Side-chain changes in a minibinder against a Rhodobacterales LPS-assembly lipoprotein

The target was the LPS-assembly lipoprotein from Rhodobacterales.

Target sequence: MWWRRATEALVGWVKPNLRRATRWVAPALLLAACGFAPLYGPGGPGDTLHGQIEIAEPTTENEFEFVARVETRLGRAAAAPMRLDYTITTRSDGLAITADQETQRYNLIGEVRYQVTDTTTGNVLSTGQTNSFTSFSATGTTVATTTAERDARKRLMVILADQAVTHLLASAETFLP

Starting binder sequence: SPTMMQFVQYLAQMSDEELERVYDMREEKMANASPEQMKAIEEFDREYMAFYEEMAPPMAADNQ

Modelled complex:
């Protein structure tokens, strides 16, 4: 598939720069890894699930923004005991329409349905759903409206991600081993 | 675009094994996608291909 070859090429460009820096940074990174107590940190609700859930890889821009925020909150985990899968849907509704049939604002509505599974057994440990909305202005040029919509979508994904994390943390006692 | 650069950097943090799972998961999602999900995937892929062609024109010739 062309996507695989494109990814290999693009990642290959980024990785050589990282590899050159790694020779001189490797000892420092190892020392930092020894100080990575946040992955094993005690206390709060965020620590309960930190590093415990691998998030399904994104395939759309909305999914990427959602995953990036979830991983900011829960940490990125490559070989976690649990996996989060999700489905994101959005729609736009016109809110203010002038007498000339021009829409002045849009309401952007989103939903995330998710499930948590045990990565060893495949058993479903938890399911949930979040809903939210934001709006954006449709005034001005086409470029300005497209930019406003994209920014609103990013904001909506952050809201949905934060809600999902809150729900997971609130229910963690029911599905943690 | 800034989003595509961020996405490529996100992928570059992955091991080869993790990238293989990305490829497998993409194939599965595309095979099971609803029409609306497929449209969103195709829009993202279109932007991804445009970014790839802008960054690496010689490599694009090799990907036929």
């Amino acid at each position: 598939m062309w996507w695989r070859r494109a990814t290999e090429a693009l990642v290959g460009w980024v990785k050589p720069n990282l590899r050159r820096a790694t020779r001189w940074v490797a000892p420092a990174l190892l020392l930092a890894a020894c100080g990575f107590a946040p992955l094993y940190g005690p206390g709060g609700p965020g620590d309960t699930l930190h590093g415990q859930i691998e998030i399904a890889e994104p395939t759309t821009e909305n999914e990427f923004e959602f995953v990036a925020r979830v991983e900011t909150r829960l940490g990125r985990a490559a070989a976690a005991p649990m996996r989060l899968d999700y489905t994101i849907t959005t729609r736009s509704d016109g809110l203010a329409i002038t007498a000339d049939q021009e829409t002045q604002r849009y309401n952007l509505i989103g939903e995330v349905r998710y499930q948590v599974t045990d990565t060893t057994t495949g058993n479903v440990l938890s399911t949930g759903q979040t809903n939210s909305f934001t709006s954006f202005s449709a005034t001005g040029t086409t470029v300005a409206t497209t930019t406003a919509e994209r920014d609103a979508r990013k904001r909506l994904m952050v809201i949905l991600a934060d809600q999902a994390v809150t729900h997971l943390l609130a229910s963690a006692e029911t599905f943690l081993p | 675009s800034p989003t595509m650069m961020q996405f490529v950097q996100y992928l570059a943090q992955m091991s080869d094994e993790e990238l293989e799972r990305v490829y497998d998961m993409r194939e599965e999602k595309m095979a099971n996608a609803s029409p609306e999900q497929m449209k969103a995937i195709e829009e993202f892929d279109r932007e991804y291909m445009a970014f790839y062609e802008e960054m690496a024109p010689p490599m694009a010739a090799d990907n036929q």

All structures and all changes in binding described here came from prediction, and none was measured.

The first variant combined Ala12Pro and Glu20Lys and scored far below the starting design, which remained the template. In the template, Ala12 of the binder's first helix lay against target Val11 and Val14, while Glu20 of the second helix formed a salt bridge with target Arg4. The variant could not be placed reliably on the target. Proline may have distorted the helix, and lysine may have been repelled by Arg4, but the two effects could not be separated.

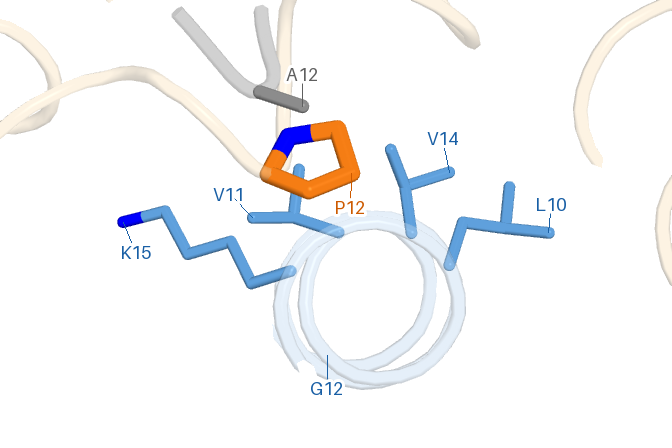
Ala12Pro overlaid on the earlier pose near target Leu10, Val11, Val14 and Lys15, with the old side chain in gray, the new one in orange and target residues in blue. Only one of the repeated predictions is pictured each time, with dashes for its possible hydrogen bonds; only those that persist from model to model count as bonds in the text.

Ala12Ile alone scored about level with the template and was not kept. Isoleucine still touched target Val14 but no longer Val11. Elsewhere, binder Leu11 and Leu19 reached target Trp3 and Val11, respectively, and binder Thr3 gained a hydrogen bond to target Glu65, while binder Tyr48 and Phe51 lost contact with target Leu10. The larger hydrophobic side chain seemed to redistribute the packing without improving it.

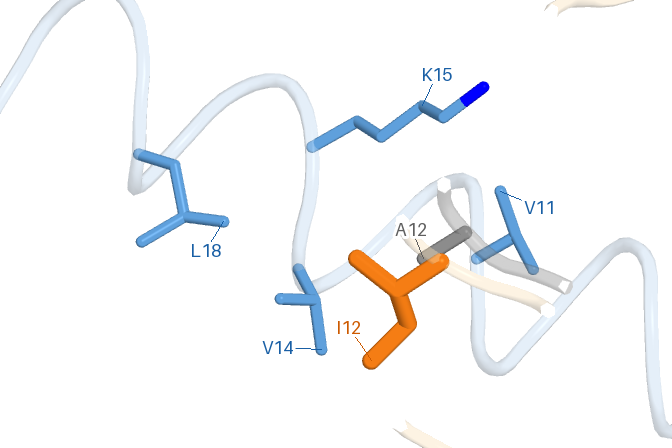
Ala12Ile beside target Val11, Val14, Lys15 and Leu18.

Tyr23Phe and Phe44His, made together, were favored by the calculation, and this variant became the template. In the second helix, Phe23 preserved the tyrosine's packing against target Trp3, Arg4 and Thr7 and extended it to Glu8, so the hydroxyl appeared dispensable. In the third helix, Phe44 had rested on target Thr59, Thr60 and Glu61. Histidine stayed against Thr60 and formed a hydrogen bond to the Glu61 backbone, which a phenyl ring cannot do. Binder Ser1 and Thr3 also gained hydrogen bonds to target Glu61 and Glu65, respectively, although some packing was lost elsewhere. Neither change was tested alone, so the gain belonged to the pair.

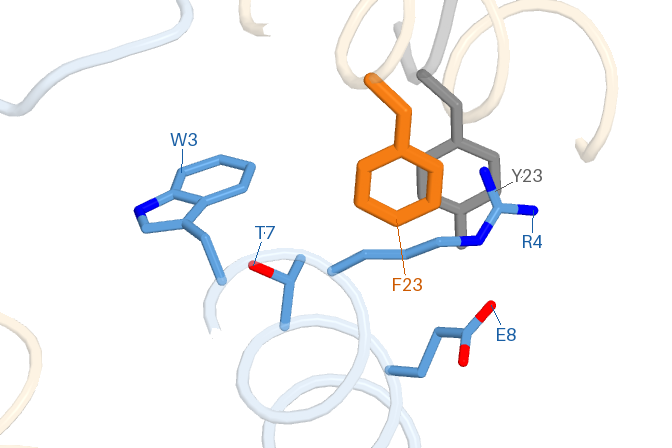
Tyr23Phe with target Trp3, Arg4, Thr7 and Glu8.

A variant carrying Ala12Met and Arg26Leu was strongly disfavored by the calculation. Ala12 had sat by the target's N-terminal helical region, and Arg26, in the binder's second helix, had lain against target Trp3. No dependable model of the complex emerged. Leucine may have been a poor substitute for arginine beside the indole ring, although a contribution from the methionine could not be excluded.

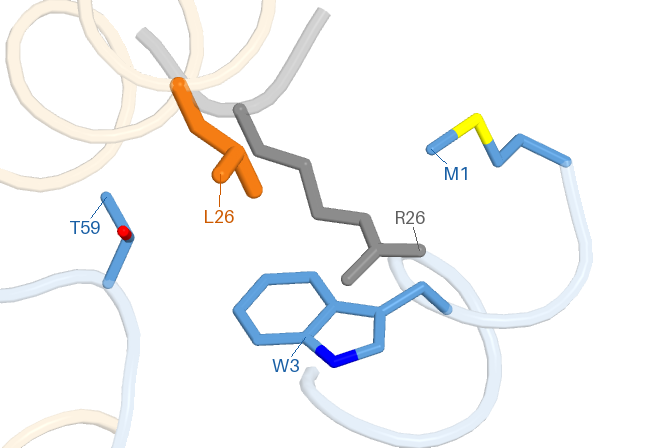
Arg26Leu overlaid on the earlier pose near target Met1, Trp3 and Thr59.

Arg26His, as a single change, scored far below the template. The binding mode became uncertain, so no new contacts could be assigned. Arginine can lay its long chain and positively charged guanidinium group across a tryptophan, and the shorter, mostly neutral histidine probably could not reproduce this arrangement at target Trp3.

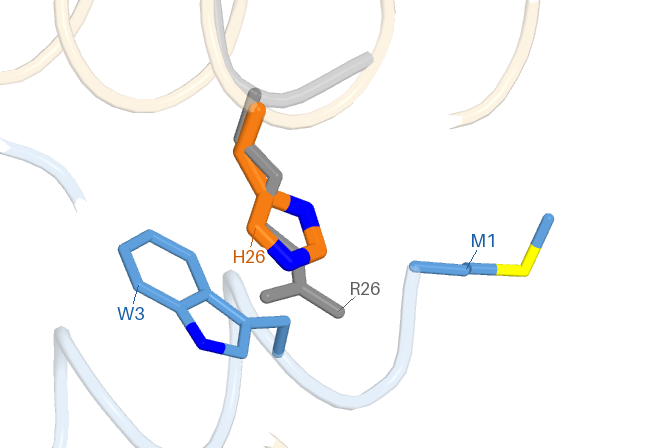
Arg26His near target Met1 and Trp3.

The calculation strongly disfavored Tyr48Leu. From the binder's third helix, Tyr48 had packed against target Trp2, Trp3, Thr7 and Leu10 and formed a hydrogen bond with Thr7. Leucine retained only the Trp3 contact. Binder Ala12 also came away from target Val11, and binder Val22 from target Trp3. Hydrophobic character alone was apparently insufficient at a site that had used both the broad ring and its hydroxyl.

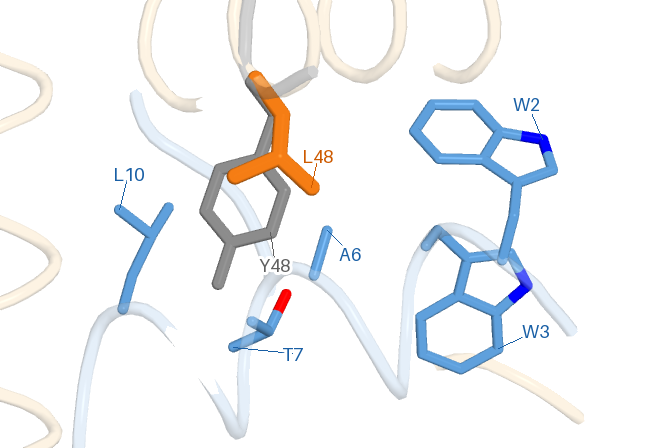
Tyr48Leu among target Trp2, Trp3, Ala6, Thr7 and Leu10.

With Tyr10Lys, the design scored far below the template. Tyr10, in the first helix, had covered target Pro58, Phe64, Glu71 and Arg76, with a hydrogen bond to Glu71. The variant had no well-defined position on the target. Although lysine could in principle pair with Glu71, it lacked a ring for Pro58 and Phe64 and would have brought positive charge near Arg76, either of which might have contributed.

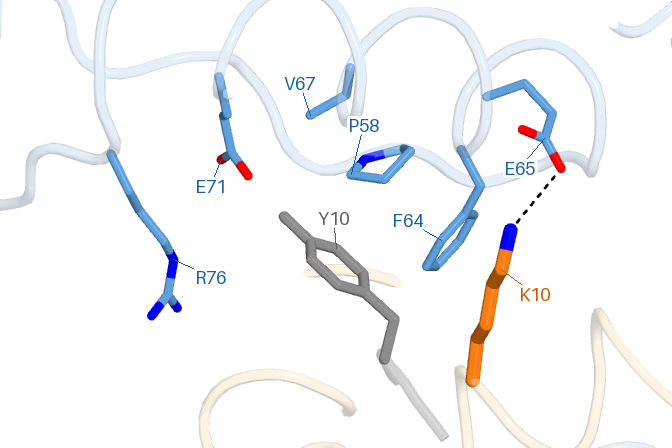
Tyr10Lys near target Pro58, Phe64, Glu71 and Arg76.

Phe7Tyr together with Gln37Leu was heavily disfavored by the calculation. Phe7, in the first helix, had nestled against target Pro58, Thr59, Thr60, Glu61 and Phe64. Tyrosine added a hydrogen bond to the Pro58 backbone but kept its packing only with Pro58 and Phe64, and binder Tyr10 lost contact with target Arg76. In the third helix, Gln37 had only grazed target Thr87, and leucine made no persistent contact. A poor fit of the extra hydroxyl was a plausible cause, but the paired changes left this unresolved.

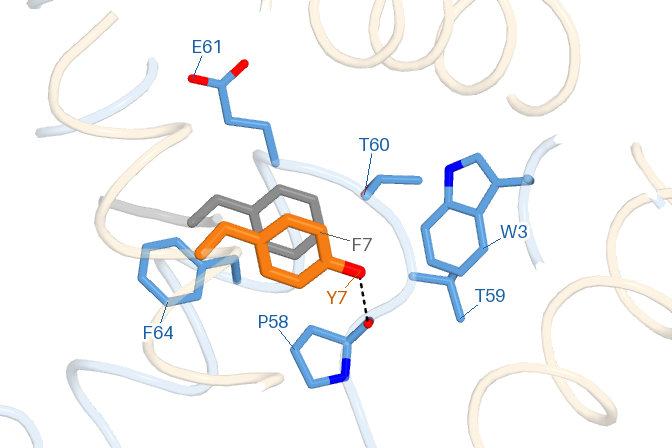
Phe7Tyr with target Trp3, Pro58, Thr59, Thr60, Glu61 and Phe64.

Ala40Glu scored above the template and was carried forward alongside Phe23 and His44. In the template, this third-helix alanine had made no lasting contact with the target. Glutamate reached the target strand containing Thr89 and Thr90, packed against both, and formed hydrogen bonds with target Asn62 and with the side chain and backbone of Thr90. Binder Gln37 also settled against target Thr87. The gain probably arose because a longer side chain could bring hydrogen-bond acceptors to a polar patch beyond the reach of alanine.

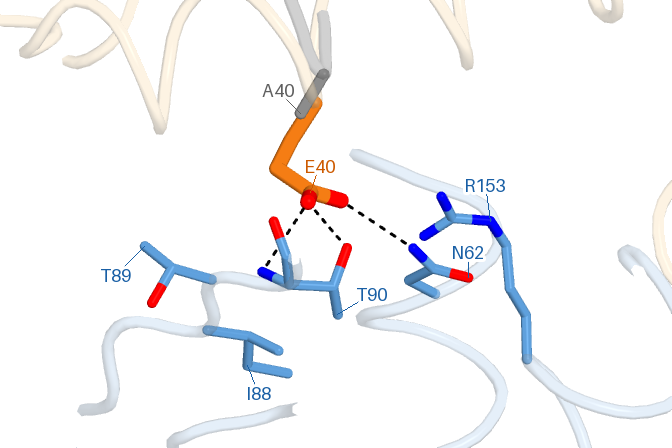
Ala40Glu with target Asn62, Ile88, Thr89, Thr90 and Arg153.

Ser1Glu was neither favored nor disfavored by the calculation, and serine was retained. At the binder's N-terminus, Ser1 had formed a hydrogen bond with target Glu61 and touched target Arg150. Glutamate replaced these contacts with a salt bridge to Arg150, apparently an even exchange.

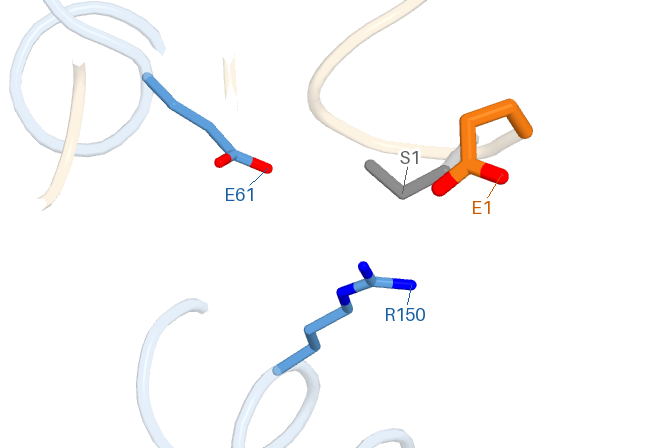
Ser1Glu with target Glu61 and Arg150.

Ser1Asp likewise scored on a par with the template and was not adopted. The shorter acid gave up the serine's contacts, made no bridge to target Arg150 and sat near the like charge of target Glu61. That this carried no clear penalty suggested that the terminal residue contributed little to predicted binding.

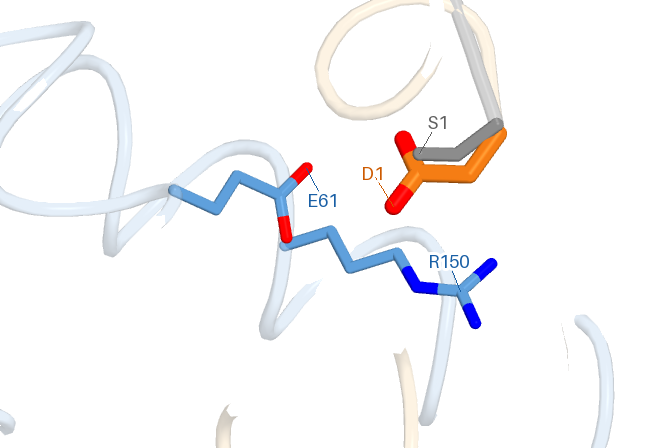
Ser1Asp with target Glu61 and Arg150.

Arg26His, now introduced into the template containing Glu40, was strongly disfavored by the calculation. This time histidine was modelled against target Trp3, as arginine had been. Binder His44 even gained packing on target Glu61, and binder Asp45 a hydrogen bond to target Trp3. These contacts did not explain the decline, although both histidine variants pointed to a need for arginine's length or charge.

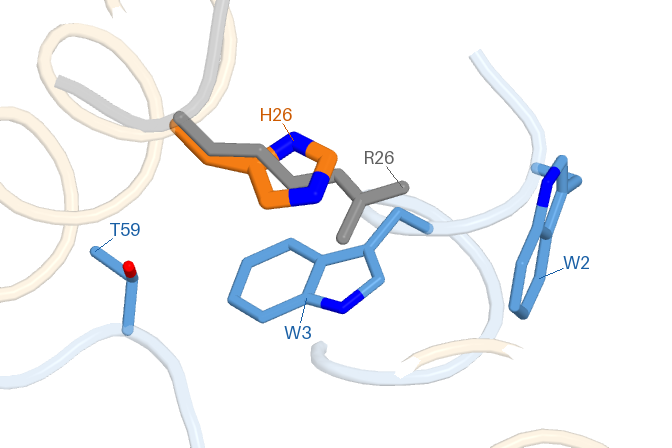
Arg26His near target Trp2, Trp3 and Thr59.

The combination of Arg26Gln and Glu27Lys scored far below the template. Arg26 had packed on target Trp3, whereas its neighbor Glu27 had merely brushed target Met1. The variant yielded no trustworthy arrangement of the two proteins. The charge reversal at position 27 may have mattered, but the result matched that of every other variant lacking Arg26.

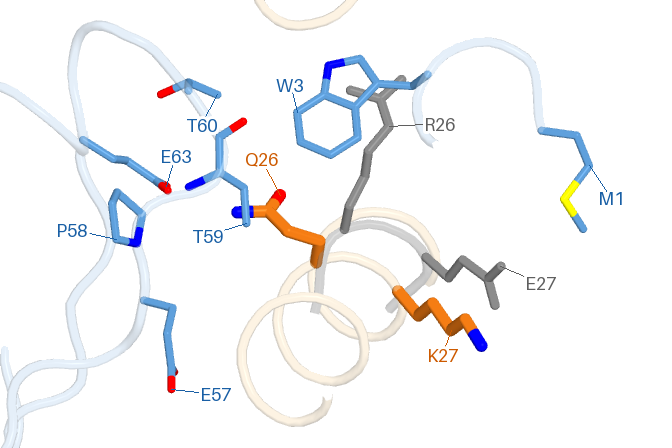
Arg26Gln and Glu27Lys overlaid on the earlier pose near target Met1, Trp3, Glu57, Thr59 and Glu63.

Asp16Tyr paired with Tyr48Arg was sharply disfavored by the calculation. Asp16, at the beginning of the second helix, had no regular partner on the target, while Tyr48 had spanned target Trp2, Trp3, Thr7 and Leu10. The modelled complex was too uncertain to interpret. Given the leucine result, loss of the tyrosine from this largely nonpolar site was the likelier cause, though an effect of Asp16Tyr remained possible.

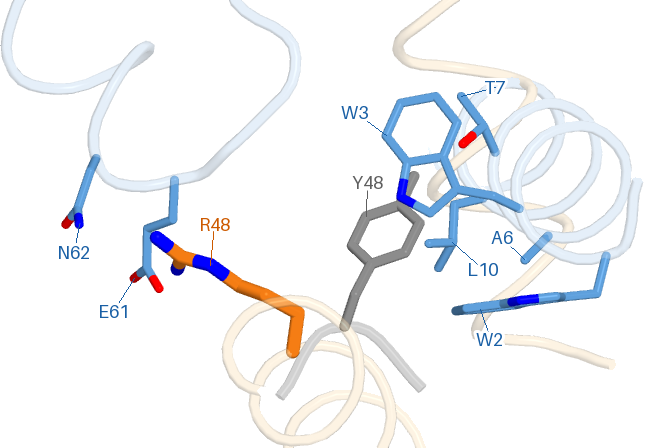
Tyr48Arg overlaid on the earlier pose near target Trp2, Trp3, Ala6, Thr7 and Leu10.

Val22Glu scored far below the template. Val22, in the second helix, had packed against target Trp3 and Glu57. In the variant, the binder took up a different pose, and glutamate made no sustained target contact. An acid here would have removed a nonpolar surface from Trp3 and placed negative charge beside Glu57, which may have made the original arrangement unfavorable.

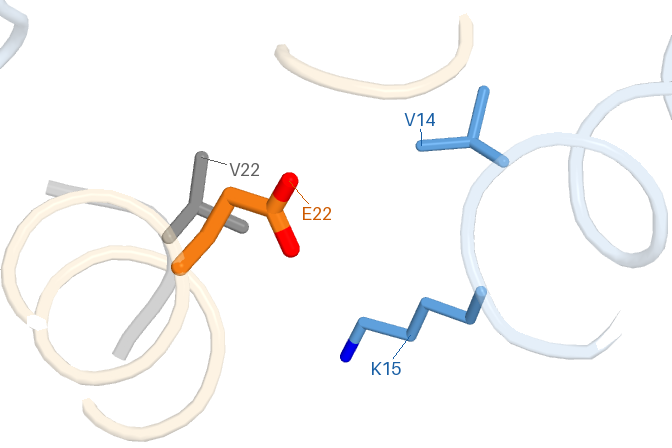
Val22Glu with the old binder overlaid on the new pose, showing target Val14 and Lys15.

The calculation favored Pro58Val, and the change was kept. Binder Pro58, late in the third helix, had not engaged the target consistently. Valine packed against target Trp13, while binder Met59 gained contact with target Leu10 and binder Asp62 formed a hydrogen bond to target Trp13. Besides supplying a nonpolar contact, replacing proline restored a backbone amide hydrogen and may have helped the end of the helix lie along the target.

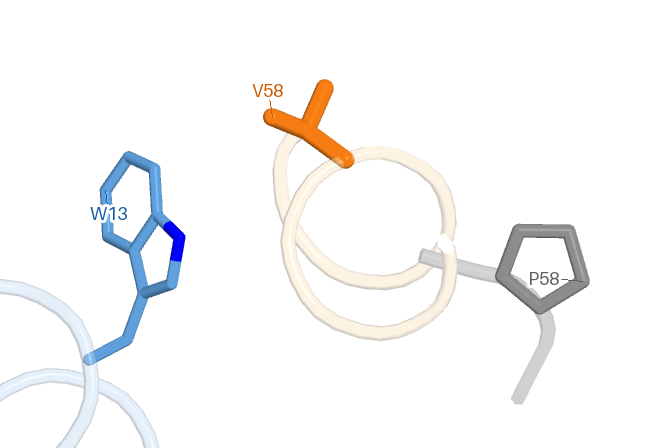
Pro58Val with the old binder overlaid on the new pose, showing target Trp13.

The best design overall thus carried Tyr23Phe, Ala40Glu, Phe44His and Pro58Val. It scored far above the starting design, and its interface was predicted with confidence.

Final binder sequence: SPTMMQFVQYLAQMSDEELERVFDMREEKMANASPEQMKEIEEHDREYMAFYEEMAPVMAADNQ

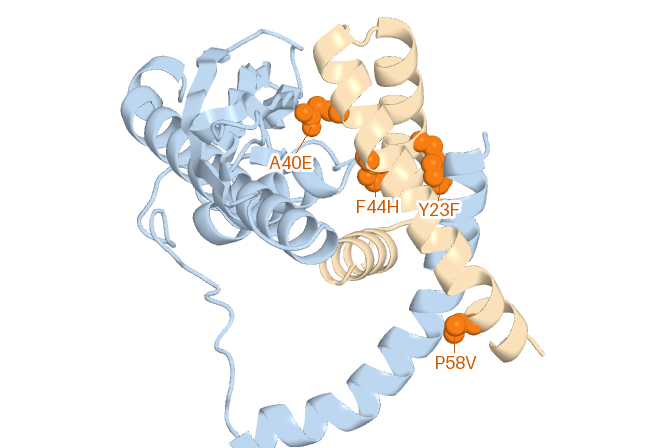
The final complex, with the target in pale blue, the binder in pale orange and the side chains changed from the start as orange spheres.

Taken together, the predictions favored a binder that covered the target's N-terminal helical region with aromatic and other nonpolar groups. Target Trp3 was central, meeting a ring at binder position 23, a small hydrophobic side chain at 22 and arginine at 26. Tyrosine at binder position 48 spanned target Trp2 to Leu10 and supplied a hydrogen bond to Thr7, and valine at binder position 58 extended the coverage to target Trp13. Around target Pro58 and Phe64, the preferred binder residues were Tyr10 and probably Phe7. Polar groups were favored where they found hydrogen-bond partners, as binder Glu40 did at target Asn62 and Thr90, and as binder His44, gained together with Phe23, did at the target Glu61 backbone.

The predictions argued against replacing binder Arg26 or Tyr48, and against lysine at position 10 or glutamate at 22. Proline at 12 with lysine at 20, and tyrosine at 7 with leucine at 37, were disfavored as pairs. Isoleucine at 12 and acidic residues at position 1 were tolerated but brought no predicted gain.